User: How can an antibody grip a surface where exposed aromatic rings lie among acidic and basic side chains? It has to cover the rings without stranding charges away from water. The target is DNA-directed RNA polymerase subunit omega from Clostridium perfringens.

Target sequence: MNNSMINPSIVDLLKRVEDRYSLVILSAKRARQIIDGAETFVDVESNKPLTIAINEIDEGFVNYKDTEEK

Starting antibody Fv: VH: QVQLQQSGPRLVRPSQTLSLTCAISGDSVSSSDSDWSWIRQSPSRGLEWLGRTAYRSTRKDDYAVSVKSRITVNPDTSRNQFTLQLNSVTPEDTALYYCARRGVGPGYPPMALDYWGQGTLVTVSS VL: QSALTQPASVSGSPGQSITISCTGTSSDIGNNDFVSWYQQHPDKAPKVLLYEVSKRPSGVSSRFSGSKSGNTASLTISGLQAEDQADYHCSSVASGREYVFGGGTKLTVL

This is the structural model for those sequences.
């Protein structure tokens, strides 16, 4: 049975990262990587790169080095 | 400090179900900041990840393809533990079984299994 | 099939440096930074040594360092000590969300 597409809440996503700024940076960088053909680590009913990226963040399949920008 | 304590039988007959328990202290099995995995180790296969259970926005269970048809990992929030059930075992399932945790979030080593149980050697033999 | 390849054994003398390799596919190693290394002493569970290719958890000696080039990750142990004698395992995460491990490397300190 297919589940409806899940949009993690901002509250849940903020538990995965240091702050709102980090969430924006991480999700944008990851979405760009997905656009460029990177393999993904979640099984969501969406082809939208940002939707895939935020679900990866919610499930913890992230590289936190990407939040260490100056 | 997180500690994982394993229990379960050490001898299982072929075709039966292997059932192991991992009790958690210092964390909650239902924590949205953790995944709970089973891994096994044998001389011929080395370390082999079997599956996990997690509470994220929805409950999420993932299983290795090699055992997907036979495995279930179940959390038990009332006892703060999680279990492995592996059905229809054969002698190839003989291994040292570990439970382990992955922390999720900025304070945890990403993708690393940071706390492990003590291990349970399970022999599948007639 | 997505198993990572490690040498079966490696040896070194106290004070020397040694390197353990971990080779996989682009999907397993080359295209992500999910490589971790574990140290396992006899009769003990594995312990995290490195994560994210090269980062050390609190309490892990700076003698342990990591790197990645192409599809090969490397663990380097400098200033070998007798207590470093153990099994070393690499891991990564495949795109199917599964952890994959190397076969392990037995380090003997001579």
């Amino acid at each position: 049975m297919n589940n409806s597409m899940i949009n993690p809440s901002i509250v849940d996503l903020l538990k995965r990262v240091e702050d709102r700024y980090s969430l924006v940076i991480l999700s944008a960088k990851r979405a760009r990587q997905i656009i460029d053909g990177a393999e993904t680590f979640v099984d969501v009913e969406s082809n939208k790169p940002l939707t895939i990226a935020i679900n990866e963040i919610d499930e913890g399949f992230v590289n936190y080095k990407d939040t260490e920008e100056k | 400090q997180v500690q994982l304590q394993q229990s379960g039988p050490r001898l299982v007959r072929p075709s039966q179900t292997l059932s192991l328990t991992c009790a958690i202290s210092g964390d909650s099995v239902s924590s949205s900041d953790s995944d709970w995995s089973w891994i096994r180790q044998s001389p011929s296969r080395g370390l082999e990840w079997l599956g996990r259970t997690a509470y994220r926005s929805t409950r999420k269970d993932d299983y290795a393809v090699s055992v997907k048809s036979r495995i279930t990992v179940n959390p038990d929030t009332s006892r703060n533990q999680f279990t492995l059930q592996l059905n229809s075992v054969t002698p190839e399932d003989t291994a040292l079984y570990y439970c382990a945790r992955r922390g999720v979030g900025p304070g945890y080593p990403p993708m690393a299994l940071d706390y492990w149980g003590q291990g349970t050697l399970v022999t599948v033999s007639s | 099939q997505s198993a990572l390849t490690q040498p079966a054994s490696v040896s070194g003398s106290p004070g020397q440096s040694i390197t353990i390799s971990c080779t996989g596919t682009s999907s397993d190693i080359g295209n992500n930074d999910f490589v971790s290394w574990y140290q396992q002493h006899p009769d003990k569970a594995p312990k995290v040594l490195l994560y994210e290719v090269s980062k050390r958890p609190s309490g892990v000696s700076s003698r342990f360092s990591g790197s990645k080039s192409g599809n090969t990750a490397s663990l380097t142990i400098s200033g070998l000590q007798a207590e470093d004698q153990a099994d070393y395992h690499c891991s990564s995460v495949a795109s199917g969300r599964e952890y994959v491990f190397g076969g392990g490397t037995k380090l003997t300190v001579l």

Reply: All structures and outcomes here come from predictions rather than experiments. Binder residues carry HC or LC for heavy or light chain, and unprefixed residues are the target's. Numbering is sequential along each chain. Each variant is compared with the baseline, the best design so far.

User: What does HC S57K/LC K55E do?

Reply: It ranks about the same. In CDR-H2, HC S57 gives up its hydrogen bond to D58 for a lysine that only grazes the target. In CDR-L2, the charge reversal trades a salt bridge with E68 for one with K65.

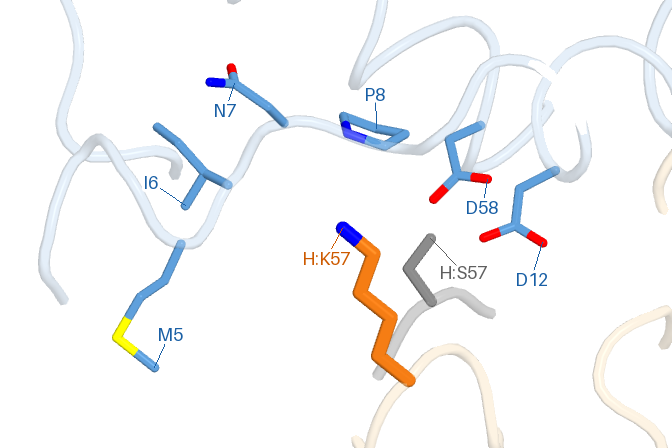
HC S57K near P8 and D58, with the old side chain gray, the new orange and target residues blue. Here and below, any dashes link polar atoms that lie close in one sampled model; the text goes by what most predictions agree on, which may be fewer bonds.

User: And HC P106K, in CDR-H3?

Reply: Predicted binding is weaker. The proline rests against R16, V17 and E18. Losing its packing or rigidity might matter, but the lysine cannot be placed reliably, so the cause is uncertain.

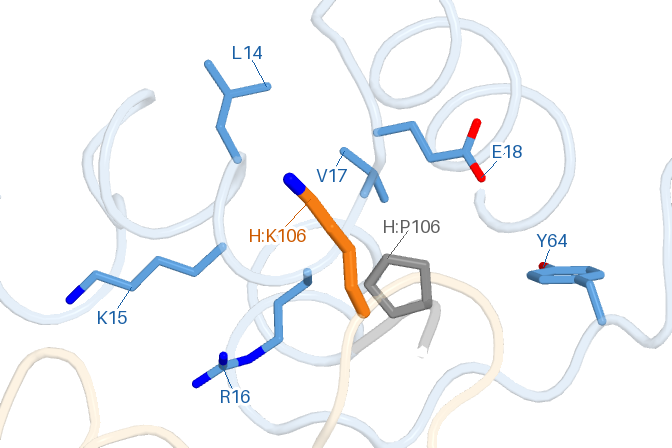
HC P106K beside R16, V17 and E18.

User: What about HC S32W/LC D33W, in each chain's first CDR?

Reply: This variant ranks lower. HC S32 skims K15 and R16, while LC D33 hydrogen-bonds to N63. The bulky tryptophans may be hard to accommodate, though neither has a dependable modelled position.

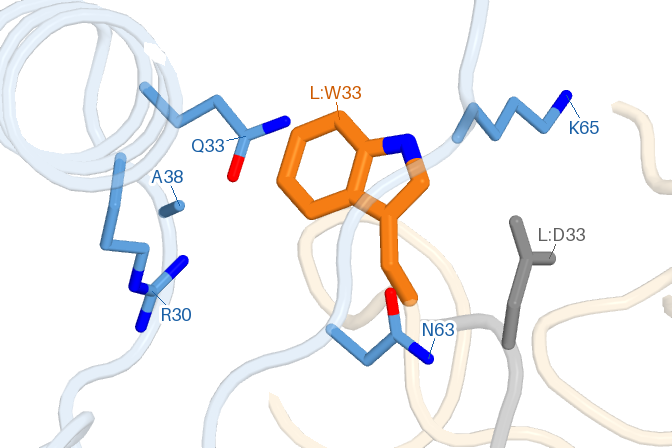
LC D33W near N63 and K65.

User: How does LC F34K/LC V93H fare?

Reply: The predicted effect is neutral. LC F34 in CDR-L1 covers F41, F61 and V62; lysine instead hydrogen-bonds to the F61 backbone and pairs with D66. In CDR-L3, histidine keeps the valine's contact with F61 but not F41. New polar contacts may offset lost packing.

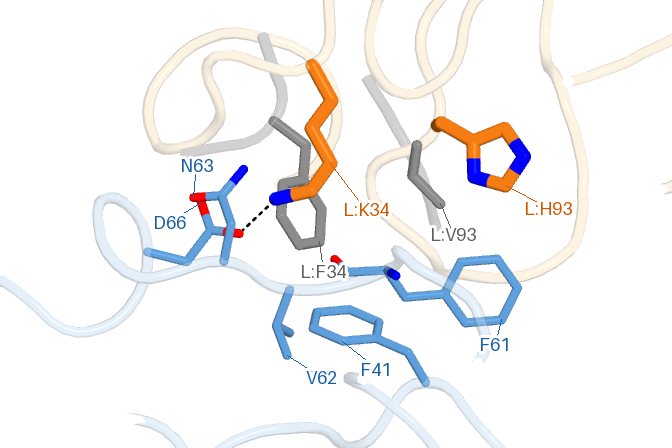
LC F34K/LC V93H with F41, F61 and D66.

User: What happens with HC T58V?

Reply: The rank is essentially unchanged. Neither side chain at this CDR-H2 position contacts the target consistently.

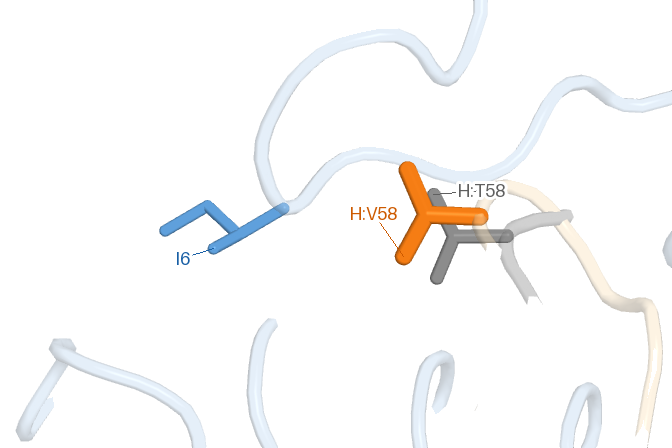
HC T58V near I6.

User: And LC K55E alone?

Reply: Predicted binding is stronger, and this becomes the baseline. The salt bridge to E68 goes, glutamate lies against K65, and nearby LC E52 gains a hydrogen bond to N63. An acid plausibly suits the neighborhood of K65, and HC S57K may have masked that benefit earlier.

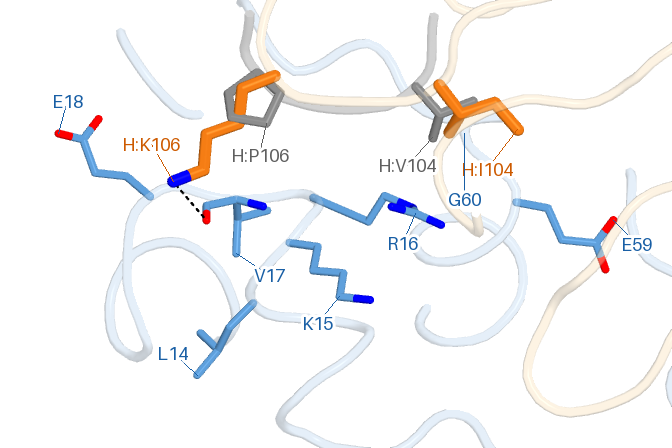
HC V104I/HC P106K near R16, V17 and E18.

User: That leaves the order unclear. Before LC K55E is carried forward, how does HC V104I/HC P106K compare with the starting design?

Reply: It probably ranks worse. Both original CDR-H3 residues lean on R16, with the proline also reaching V17 and E18. Neither replacement is placed reliably, so the contacts offer no explanation. The baseline from here on carries only LC K55E.

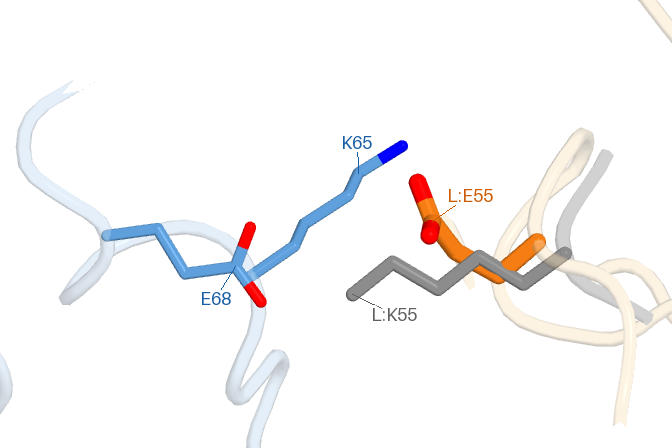
LC K55E with K65 and E68.

User: What does HC P106K/HC P110R do?

Reply: It ranks higher, and both substitutions join the baseline. HC K106 lies along R16 and V17 and forms a salt bridge with E18. Where HC P110 touches Y64, arginine hydrogen-bonds to the F61 backbone and N63 and pairs with D66. These contacts may drive the gain, since HC P106K alone hurts the starting design, but no variant isolates HC P110R.

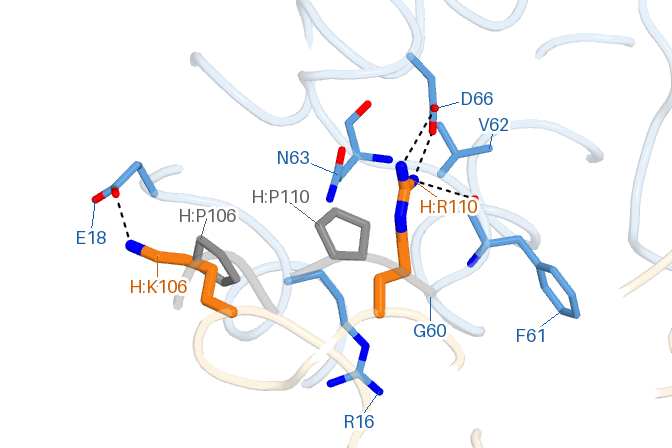
HC P106K/HC P110R with E18, F61, N63 and D66.

User: What about HC Y55H, in CDR-H2?

Reply: Predicted binding is about level. The tyrosine has no lasting target contact, and histidine merely brushes D12, suggesting a peripheral position.

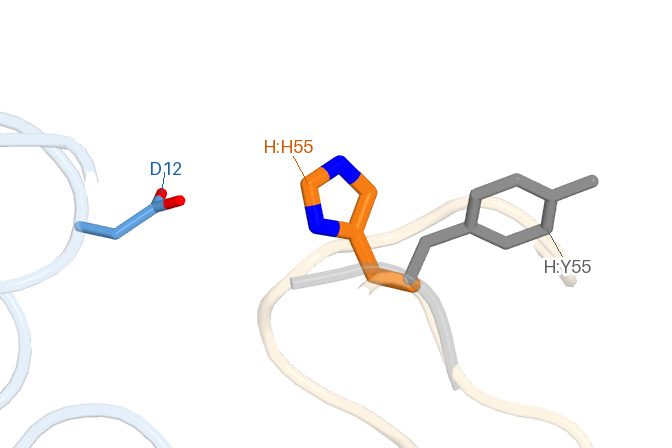
HC Y55H near D12.

User: How does HC M111E/LC S95K compare?

Reply: The predicted effect is negative. HC M111 in CDR-H3 sits against F61, which glutamate scarcely reaches. In CDR-L3, lysine exchanges the serine's packing against E39 and F41 for a salt bridge with E39. Uncovering the rings may cost more than an ion pair returns, though either substitution could be responsible.

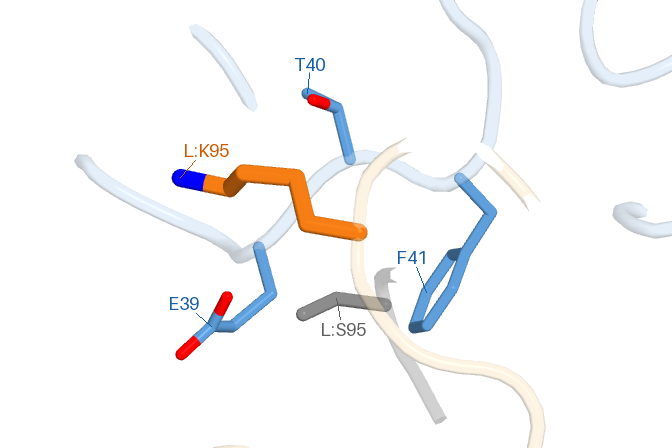
LC S95K beside E39, T40 and F41.

User: And HC K60N?

Reply: It ranks much like the baseline. This CDR-H2 position swaps a salt bridge with D43 for a hydrogen bond to E59, apparently an even exchange.

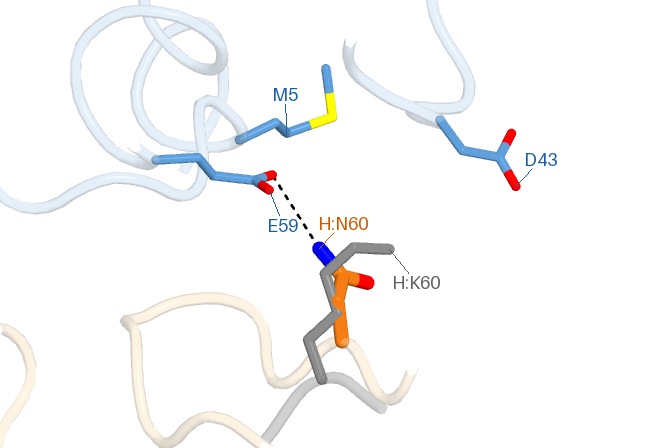
HC K60N with D43 and E59.

User: What comes of LC S27L/LC A94I?

Reply: Predicted binding is weaker. Leucine in CDR-L1 only skirts E39, as the serine does, and isoleucine in CDR-L3 loses the alanine's faint contact with F41. Neighboring LC S95 also comes off F41, so the extra bulk may disturb the loops without burying anything useful.

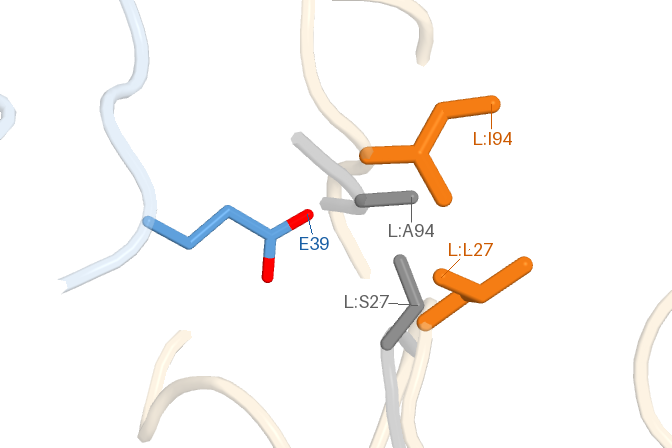
LC S27L/LC A94I near E39.

User: And HC M111I/LC N31G?

Reply: The pair ranks lower. Isoleucine still meets F61, and glycine in CDR-L1 stays marginal near E39, so the direct contacts explain little. HC R110 loses its bond to the F61 backbone, hinting at a shifted CDR-H3.

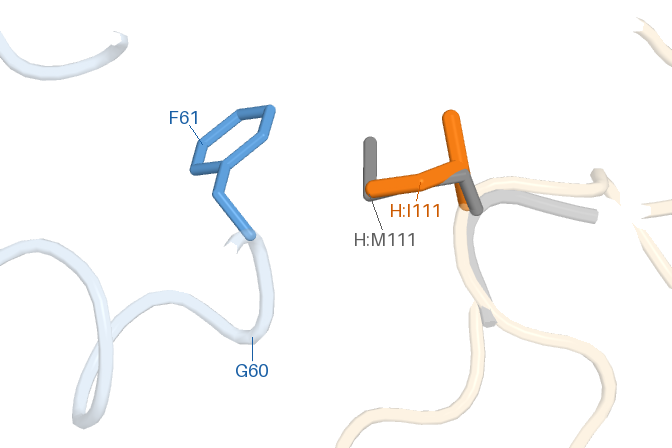
HC M111I beside G60 and F61.

User: What does HC K106I do?

Reply: It ranks slightly better and becomes the baseline. Isoleucine gives up the salt bridge with E18 but fits against R16, V17 and E18, as the original proline does. Packing seems to matter more here than charge.

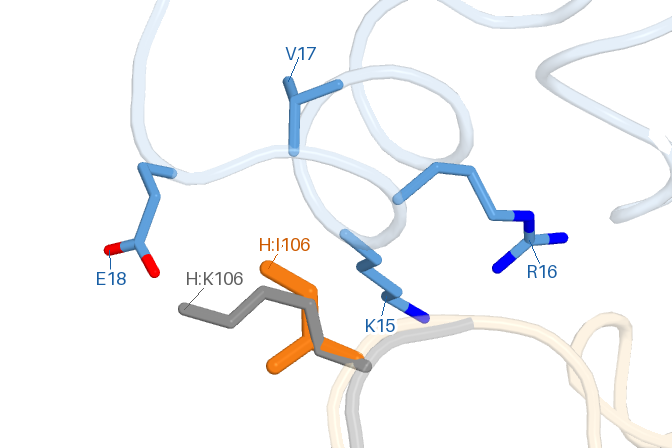
HC K106I with R16, V17 and E18.

User: How about LC V93E?

Reply: Predicted binding is far weaker. The baseline's valine lightly touches F41 and F61, whereas glutamate presses against F61. Elsewhere, CDR-H3 loses contacts with R16, E18 and E59. Histidine is tolerated here alongside LC F34K, so the likely problem is a carboxylate stripped of water beside an aromatic ring.

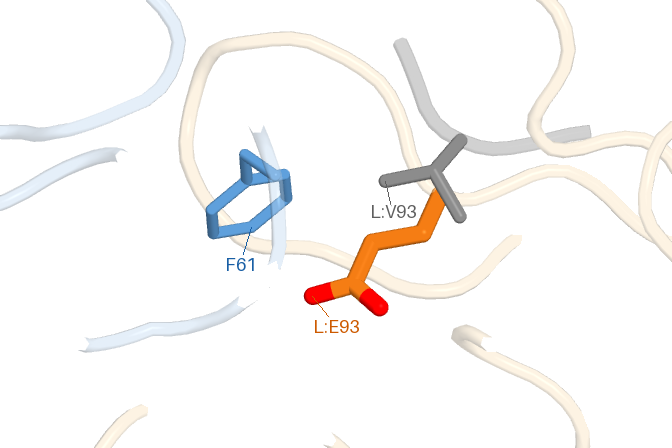
LC V93E beside F61.

User: And HC R110K?

Reply: The rank hardly moves, so arginine stays. Lysine packs against F61 instead of N63 but keeps the F61 backbone bond and the D66 salt bridge, suggesting that either long cation serves.

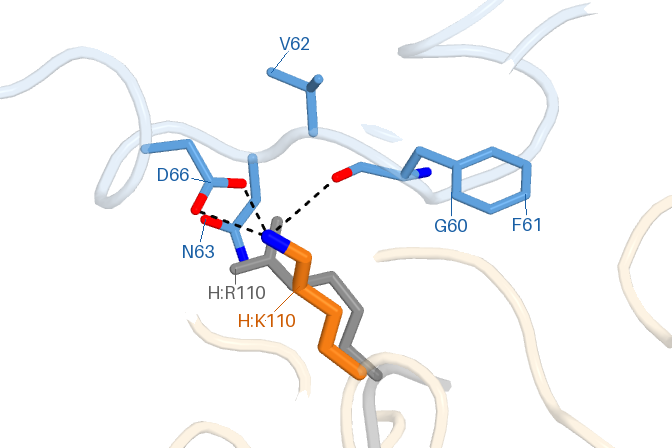
HC R110K with F61, N63 and D66.

User: Which design is best overall, and what does this target want?

Reply: The best carries HC P106I/HC P110R/LC K55E. It ranks far better than the start, with a moderately confident predicted interface.

Final sequence: VH: QVQLQQSGPRLVRPSQTLSLTCAISGDSVSSSDSDWSWIRQSPSRGLEWLGRTAYRSTRKDDYAVSVKSRITVNPDTSRNQFTLQLNSVTPEDTALYYCARRGVGIGYPRMALDYWGQGTLVTVSS VL: QSALTQPASVSGSPGQSITISCTGTSSDIGNNDFVSWYQQHPDKAPKVLLYEVSERPSGVSSRFSGSKSGNTASLTISGLQAEDQADYHCSSVASGREYVFGGGTKLTVL

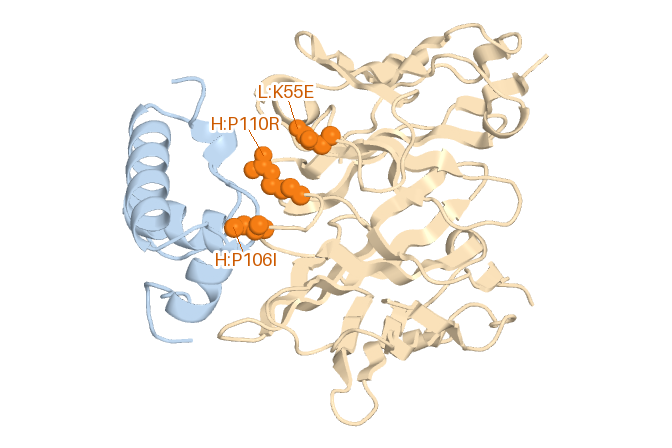
The final complex, target pale blue and binder pale orange, with changed side chains as orange spheres.

The predictions favor a long cation at HC 110 to reach D66 and the F61 backbone, an acid at LC 55 facing K65, and nonpolar packing from HC 104 and HC 106 along R16 to E18. HC M111, LC F34, LC S95 and LC R97 cover the F41 and F61 patch. Around it, HC D33 pairs with K15 and R16, while HC K60 and LC R97 pair with E59.

Above all, the predictions disfavor an acid at LC 93. Paired substitutions also argue, less directly, against replacing HC M111 or adding bulky hydrophobic residues at the interface's edge.